Student: How does a small binder grip a helical surface where oily side chains and small alanines lie among charged groups? The target here is a bacterial four helix bundle protein.

Target sequence: MKFEDLDVWKRSARLSADIYKALINLKDYGFKDQITRSGLSIPSNIAEGMERESPKECINFLSYAKGSCGELRTQVYIGMDIGYINEQSGKLWINETREISAMLVGLEPISVGHVHMVRALPTGLLGHV

Starting minibinder: MTLDEVIARMARNPDDVSDDDIDAFVREAKKEGNFAKALARLRRRAKLSEKSEHRILEAYFSS

This is the structural model for those sequences.
Amino acid sequence: MKFEDLDVWKRSARLSADIYKALINLKDYGFKDQITRSGLSIPSNIAEGMERESPKECINFLSYAKGSCGELRTQVYIGMDIGYINEQSGKLWINETREISAMLVGLEPISVGHVHMVRALPTGLLGHV
Amino acid sequence: MTLDEVIARMARNPDDVSDDDIDAFVREAKKEGNFAKALARLRRRAKLSEKSEHRILEAYFSS
């Protein structure tokens, strides 16, 4: 795990907190519960992956985090359509989910590595990715 | 108090986590330099509510 892995956690945790705060007064508790759960799942699964020593287990949790990004993005689009989420916030959050998902995709090939290919290998990932 | 001791204390009463426990967790987890890892360790030992987890994130970003 690299320092950039901490950055993706921090960004996803911020996104989760921002959505929770923005919808704190929403009375549609079903929608609020679903979207805040999806938001929280992203940083939670990243953190779980970072705790694992096994690359394969780490990849599984990063994959779960990516799934949560897609789920959250869908819920934000729906929230915008039905008037629960304003357009400015919705666009910012959607863009953030895309960036976080891209960061997670970039991590998966590295975590599968059977070696420290990242340090001395042709695609060395320590400090590069 | 060590991070593991704070985690153990929070895990004993996950439904009634105090603000003092949350502040101690955030403080000790920041000392280790990897808050995400510390939070994962807490989640393995305690089934915290969504509300409590958001309280922890709020404390982290506010401190």

Tutor: It has to cover the nonpolar patches without stranding polar groups away from water. The binder uses its third and fourth helices, facing a surface that includes the target's Trp9, Ala13, Tyr20 and Leu40. All the structures and effects we discuss are predictions from a model, and none has been checked by experiment.

Student: What happens with Glu50 to Ile, in the binder's fourth helix?

Tutor: Computed binding goes up. Glu50 hydrogen bonds to the backbone of the target's Arg37 and lies against Arg37 and Leu40. Isoleucine gives up that bond and rests on Thr36 and Arg37. The carbon-rich parts of these residues probably suit a nonpolar neighbor. This mutant becomes the current lead.

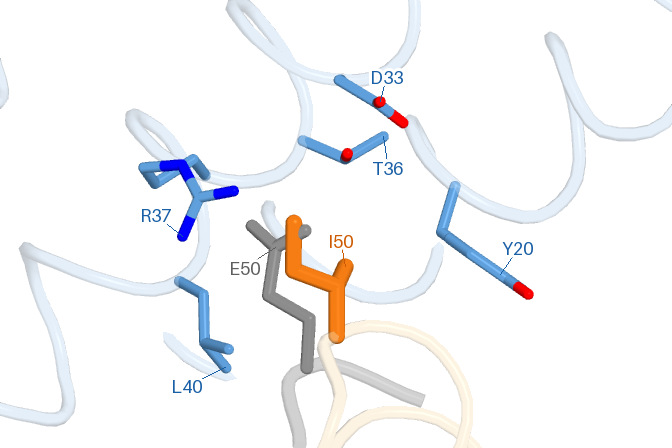
Glu50 to Ile near the target's Thr36, Arg37 and Leu40, with the old side chain gray, the new one orange and target residues blue. In every panel, a dashed line is a polar contact in that particular model; the description keeps to bonds found in a majority of the models.

Student: And Phe61 to Glu, near the end of that helix?

Tutor: Computed binding goes down sharply. Phe61 covers the target's Ala13 and Arg14, whereas the mutant has no reliable placement on the target. Glutamate might seem a good partner for arginine, but losing the ring's broad nonpolar face likely costs more. Phe61 stays.

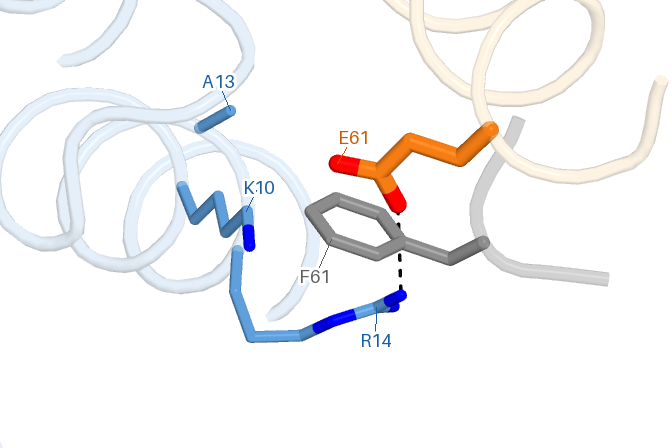
Phe61 to Glu, with the target's Lys10, Ala13 and Arg14.

Student: What about Glu58 to Ile, one turn earlier?

Tutor: That sends computed binding up by a large margin. Glu58 forms a salt bridge with the target's Lys21. Isoleucine still touches Lys21 and adds Tyr20, with small contact shifts elsewhere. An exposed salt bridge often earns little because water competes for both charges, so covering the tyrosine ring is plausibly the better trade. Ile58 joins Ile50 in the current lead.

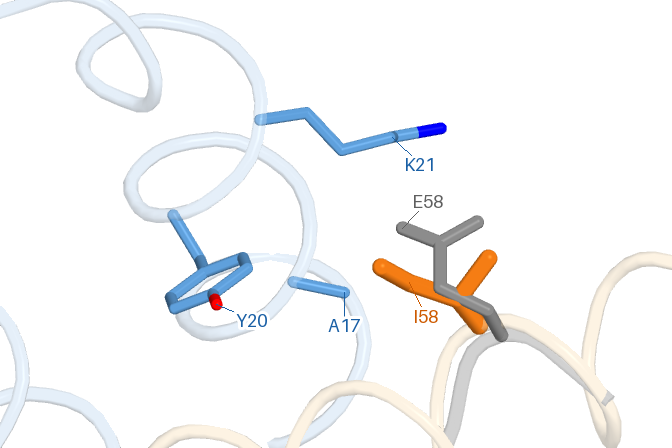
Glu58 to Ile beside the target's Ala17, Tyr20 and Lys21.

Student: Suppose Ala36 to Pro comes together with Glu53 to Gln?

Tutor: Up goes computed binding. Near the start of the third helix, where proline is usually tolerated, Ala36 touches the target's Trp9, while Pro36 reaches Met1, Leu6, Trp9 and Met50. In the fourth helix, Gln53 lies on Leu40 as the glutamate does, but without a charge. Either substitution could be responsible, and the current lead takes both.

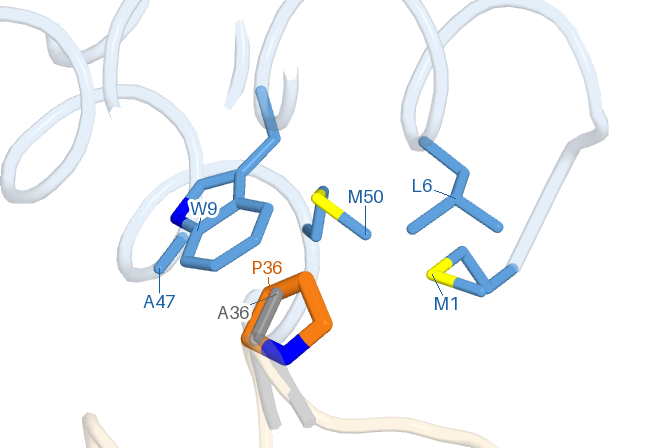
Ala36 to Pro among the target's Met1, Leu6, Trp9, Ala47 and Met50.

Student: How does His54 to Phe fare?

Tutor: It brings computed binding down. From the fourth helix, His54 hydrogen bonds to the target's Ser16 and fits against Tyr20, Thr36 and Leu40. Phenylalanine keeps these neighbors and adds Ala17, but cannot make the bond, and the binder's Ile50 loses touch with Thr36. This spot seems to need a polar atom as well as a ring, so His54 remains.

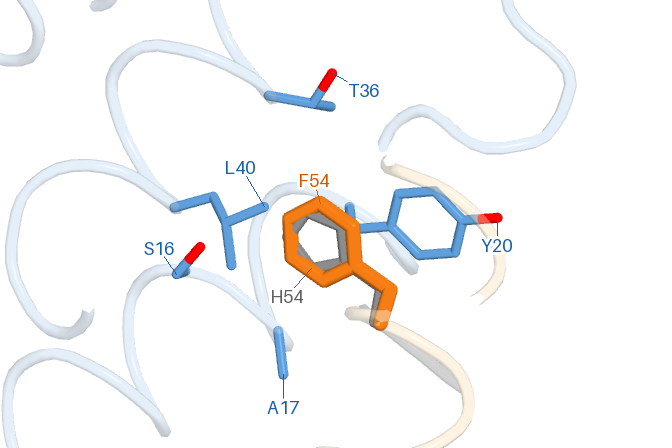
His54 to Phe, with the target's Ser16, Ala17, Tyr20, Thr36 and Leu40.

Student: What does Ile58 to Tyr do?

Tutor: Computed binding goes a long way down. Tyrosine retains isoleucine's contacts with the target's Tyr20 and Lys21 and adds Ala17, while the binder's Ile50 again leaves Thr36. The bulky ring may nudge the helix out of its best fit, though the contacts hardly explain so large a drop. Ile58 is kept.

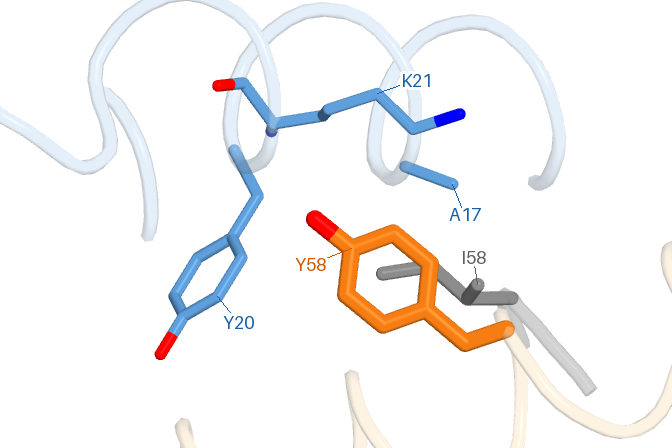
Ile58 to Tyr next to the target's Ala17, Tyr20 and Lys21.

Student: And Phe35 to His combined with Phe61 to Tyr?

Tutor: For this mutant, computed binding goes down steeply. In the current lead, Phe35 on the third helix meets the target's Trp9, and Phe61 meets Ala13 and Arg14. With both rings made more polar, the model cannot settle on a bound arrangement. The blame cannot be divided, and neither substitution is adopted.

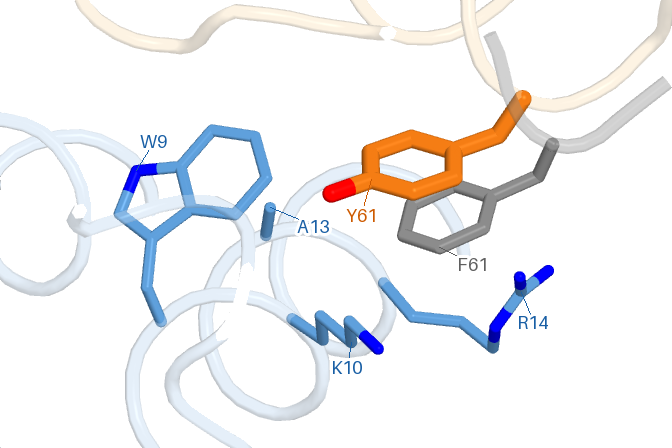
Phe61 to Tyr, with the target's Trp9, Lys10, Ala13 and Arg14.

Student: What about Phe35 to Asn by itself?

Tutor: Computed binding goes down heavily. Asparagine finds no lasting partner where phenylalanine rests on the target's Trp9, and the binder's Leu57 loses that tryptophan too. Other contacts appear, including the binder's Leu39 with Trp9 and its Arg43 with the target's Glu48, but they do not compensate. The tryptophan apparently wants a large nonpolar partner, and Phe35 stays.

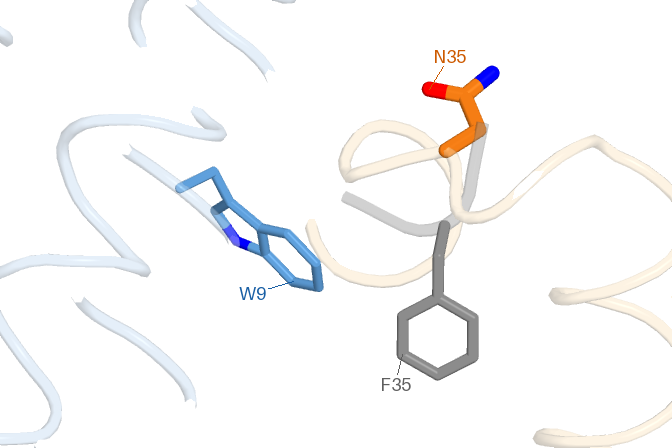
Phe35 to Asn beside the target's Trp9.

Student: How about His54 to Phe with Leu57 to Gln?

Tutor: Computed binding goes far down. Leu57, on the fourth helix, normally sits against the target's Trp9 and Ala13, and His54 bonds to Ser16, but this mutant cannot be docked with confidence. It does worse than Phe54 alone, suggesting that a polar amide on that oily patch adds harm. Both are set aside.

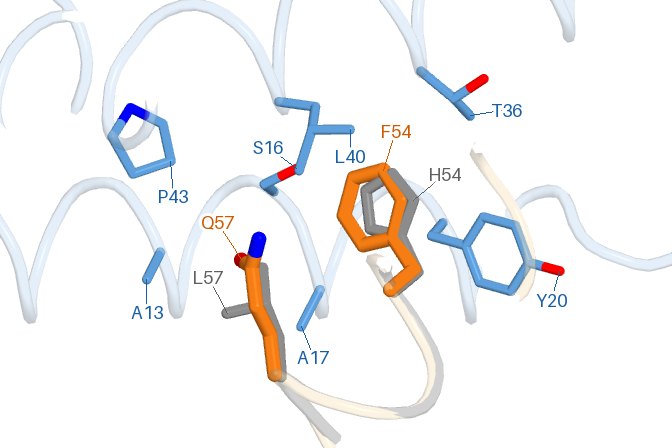
His54 to Phe and Leu57 to Gln, overlaid on the earlier design's pose, with target residues including Ala13, Ser16, Tyr20 and Leu40.

Student: And Ser52 to Thr with His54 to Phe?

Tutor: The pair takes computed binding down. Position 52 in the fourth helix has no stable contact with the target as either residue. Phe54 again gains the target's Ala17 and forfeits the Ser16 hydrogen bond. This resembles Phe54 alone, so threonine offers no evident rescue, and the current lead stands.

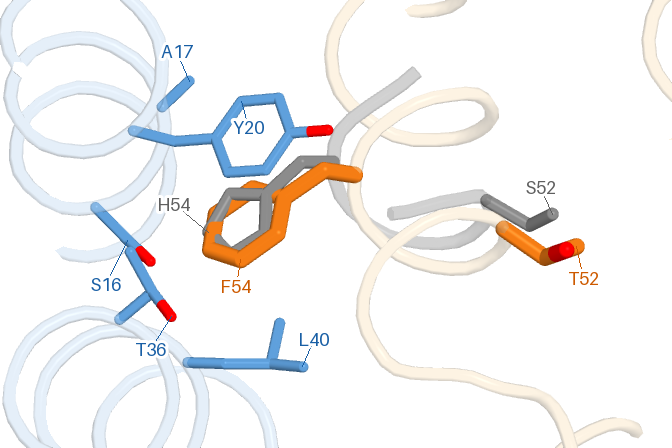
His54 to Phe and Ser52 to Thr, with the target's Ser16, Ala17, Tyr20, Thr36 and Leu40.

Student: What follows from Tyr60 to Arg?

Tutor: Computed binding goes down. Tyr60, late in the fourth helix, is another ring against the target's Trp9. Arginine loses that contact and brings a positive charge close to the target's Lys10. Lost packing and repulsion probably both contribute, so Tyr60 is retained.

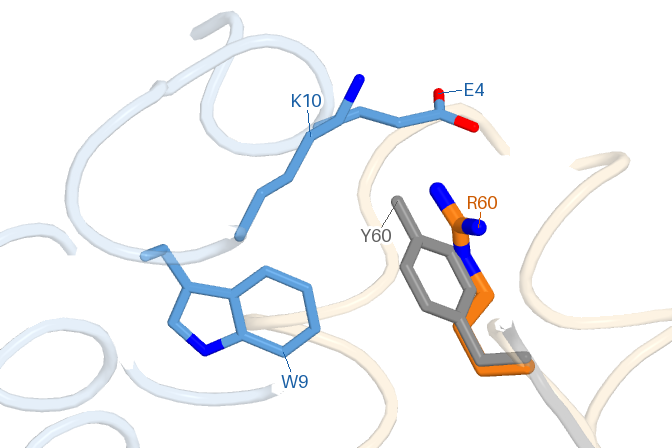
Tyr60 to Arg near the target's Glu4, Trp9 and Lys10.

Student: What if the substitution is His54 to Leu?

Tutor: Then computed binding goes down a great deal. Leucine touches the target's Ser16, Tyr20 and Thr36, but lacks both histidine's hydrogen bond and its contact with Leu40. Phenylalanine keeps Leu40 and suffers less, which suggests that a flat ring and a polar partner for Ser16 each matter. His54 stays.

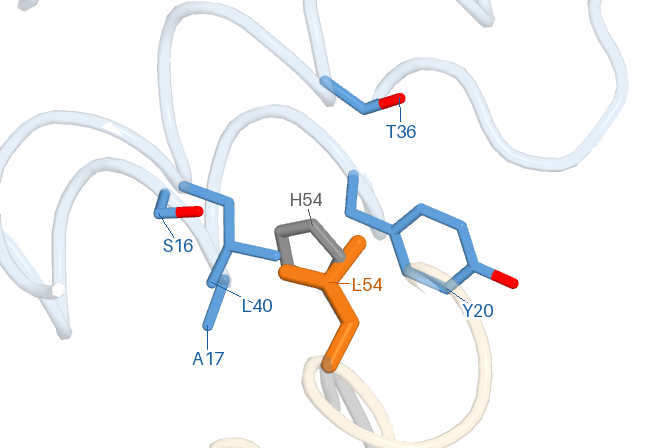
His54 to Leu amid the target's Ser16, Ala17, Tyr20, Thr36 and Leu40.

Student: And His54 to Phe alongside Ser62 to Glu?

Tutor: Here computed binding goes down. Near the binder's C-terminus, neither Ser62 nor Glu62 holds on to the target. Phe54 repeats its pattern, touching the target's Ala17 without bonding to Ser16, and that likely accounts for the loss. Neither substitution is carried forward.

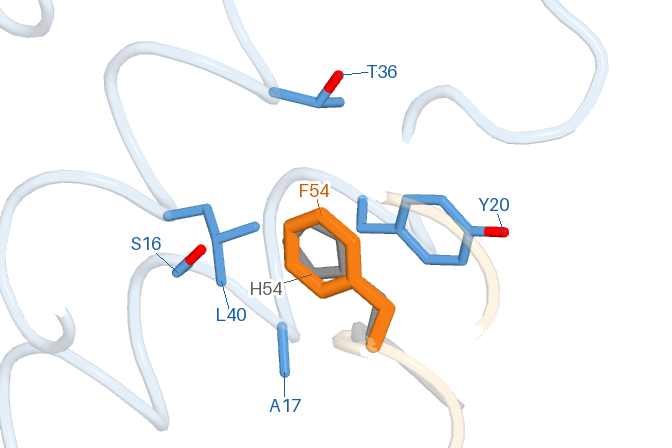
His54 to Phe, with the target's Ser16, Ala17, Tyr20, Thr36 and Leu40.

Student: How does Leu39 to Arg turn out, in the third helix?

Tutor: It drives computed binding strongly down. Leu39 only grazes the target's Trp9, while arginine makes a hydrogen bond to Ser44, and the binder's His54 gains one to the backbone of Ser16. Those gains do not explain the result. Perhaps a long, charged side chain is costly to bury between the two proteins. Leu39 remains.

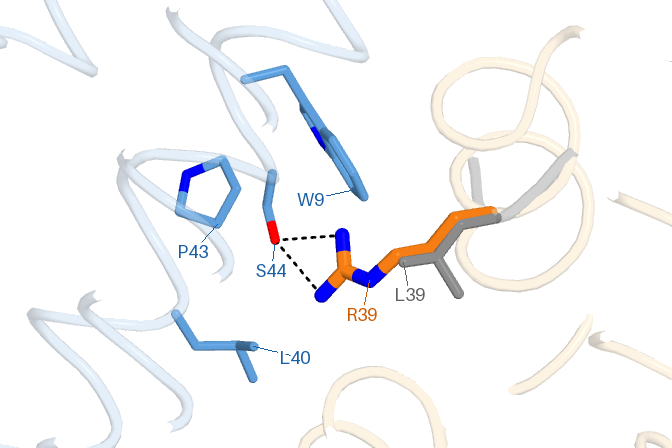
Leu39 to Arg, with the target's Trp9, Leu40, Pro43 and Ser44.

Student: What about Phe61 to Trp?

Tutor: Computed binding goes down substantially. Tryptophan keeps the target's Arg14 but trades Ala13 for Lys10, and the binder's Ile58 loses Tyr20. The larger ring may fail to settle over the little alanine and disturb its neighbors. Phe61 is kept, apparently suiting this spot in size as well as chemistry.

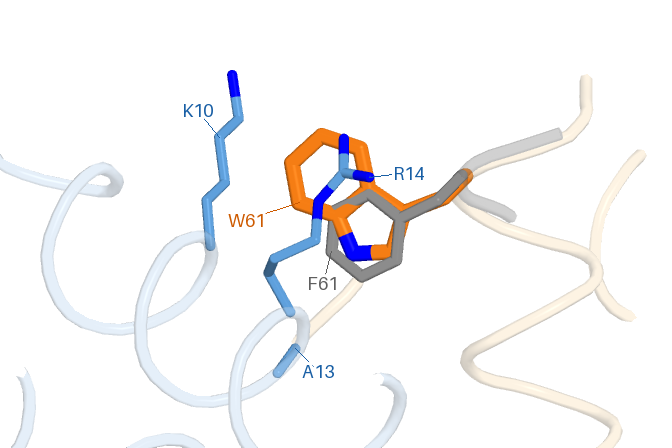
Phe61 to Trp beside the target's Lys10, Ala13 and Arg14.

Student: And Asn34 to Leu, in the loop before the third helix?

Tutor: Computed binding stays about level. Asn34 just brushes the target's Met1, and leucine makes no persistent contact. A nonpolar side chain presumably earns nothing without a surface to cover, so the current lead keeps Asn34.

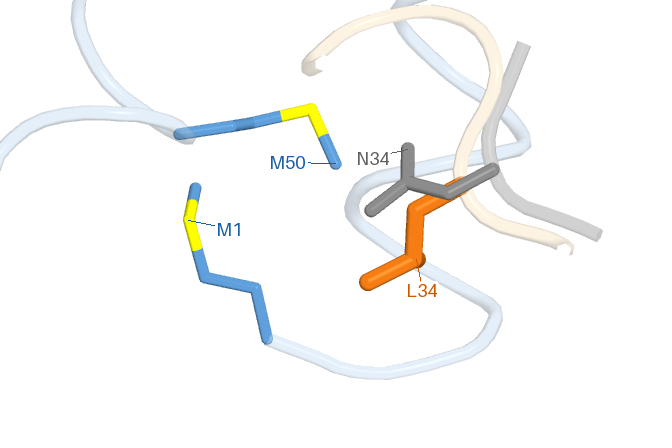
Asn34 to Leu near the target's Met1 and Met50.

Student: What happens with Ile50 to Arg?

Tutor: Down goes computed binding. In the current lead, Ile50 touches the target's Thr36, Arg37 and Leu40. Arginine keeps these and forms a salt bridge with Asp33, but also puts its charge near Arg37, which may cancel the benefit. Isoleucine stays, having outdone side chains of both charges.

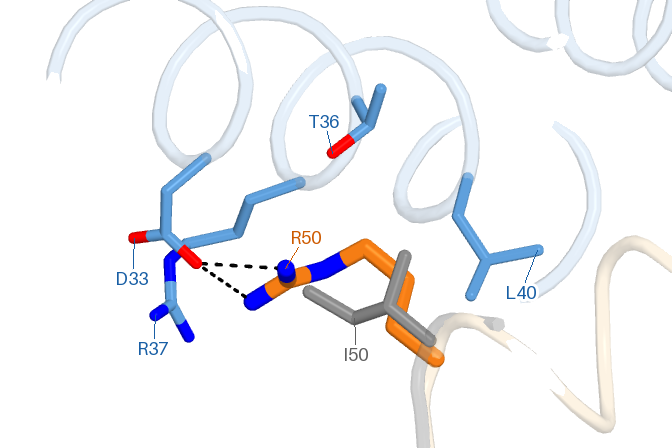
Ile50 to Arg among the target's Asp33, Thr36, Arg37 and Leu40.

Student: And Leu39 to Val?

Tutor: There is little change in computed binding. Valine skims the target's Trp9 much as leucine does, and the binder's Pro36 picks up Ala47. The position seems to tolerate a smaller nonpolar residue far better than arginine, but with no clear gain, Leu39 stays.

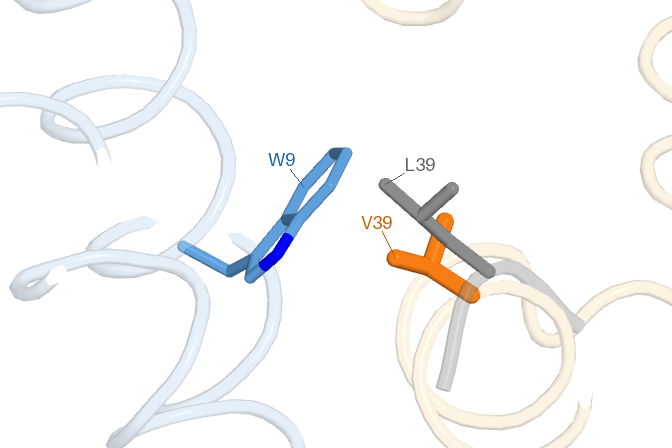
Leu39 to Val next to the target's Trp9.

Student: What about Leu57 to Phe together with Tyr60 to Val?

Tutor: Computed binding goes down markedly. Phe57 keeps leucine's contacts with the target's Trp9 and Ala13 and adds Ser16, Leu40 and Pro43, while Val60 loses tyrosine's hold on Trp9. Crowding at 57, the missing ring at 60, or both could be at fault. The current lead is unchanged.

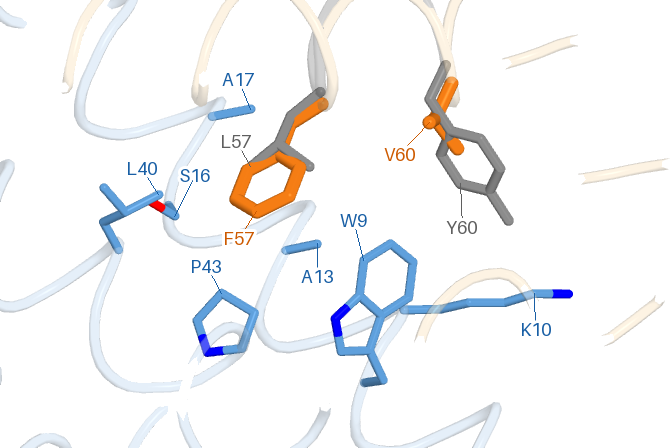
Leu57 to Phe and Tyr60 to Val, with target residues including Trp9, Ala13, Ser16, Leu40 and Pro43.

Student: Which design comes out best overall?

Tutor: The one carrying Ala36 to Pro, Glu50 to Ile, Glu53 to Gln and Glu58 to Ile. Its computed binding is far above that of the start, and its interface is modelled with confidence.

Final sequence: MTLDEVIARMARNPDDVSDDDIDAFVREAKKEGNFPKALARLRRRAKLSIKSQHRILIAYFSS

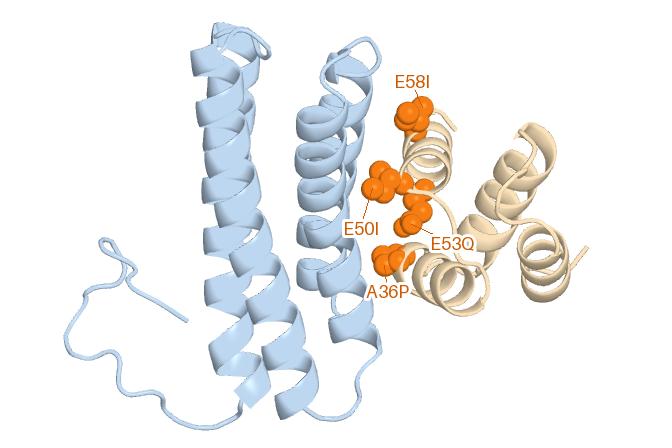
The whole final complex, with the target pale blue, the binder pale orange and side chains that differ from the start as orange spheres.

Student: So what does this target want from a binder?

Tutor: The predictions favor well-fitted nonpolar side chains around a few polar links. The target's Trp9 is surrounded by the binder's Phe35, Pro36, Leu57 and Tyr60, with rings favored at 35 and 60. Phe61 suits the target's Ala13 and Arg14. Compact, branched isoleucines do best at 50, against Thr36, Arg37 and Leu40, and at 58, against Tyr20 and Lys21.

At binder position 54, the predictions favor histidine, which offers both a ring and a hydrogen bond to the target's Ser16. The binder's Arg44 keeps salt bridges to the target's Glu48 and Glu51, though no mutant probes their worth, and Pro36 and Gln53 are supported only as a pair.

The substitutions to avoid put charge at binder positions 39, 50, 60 or 61, a small polar residue at 35, a purely nonpolar one at 54, or oversized rings at 58 or 61. On this surface, an extra contact or salt bridge often fails to raise computed binding when it comes at the expense of fit.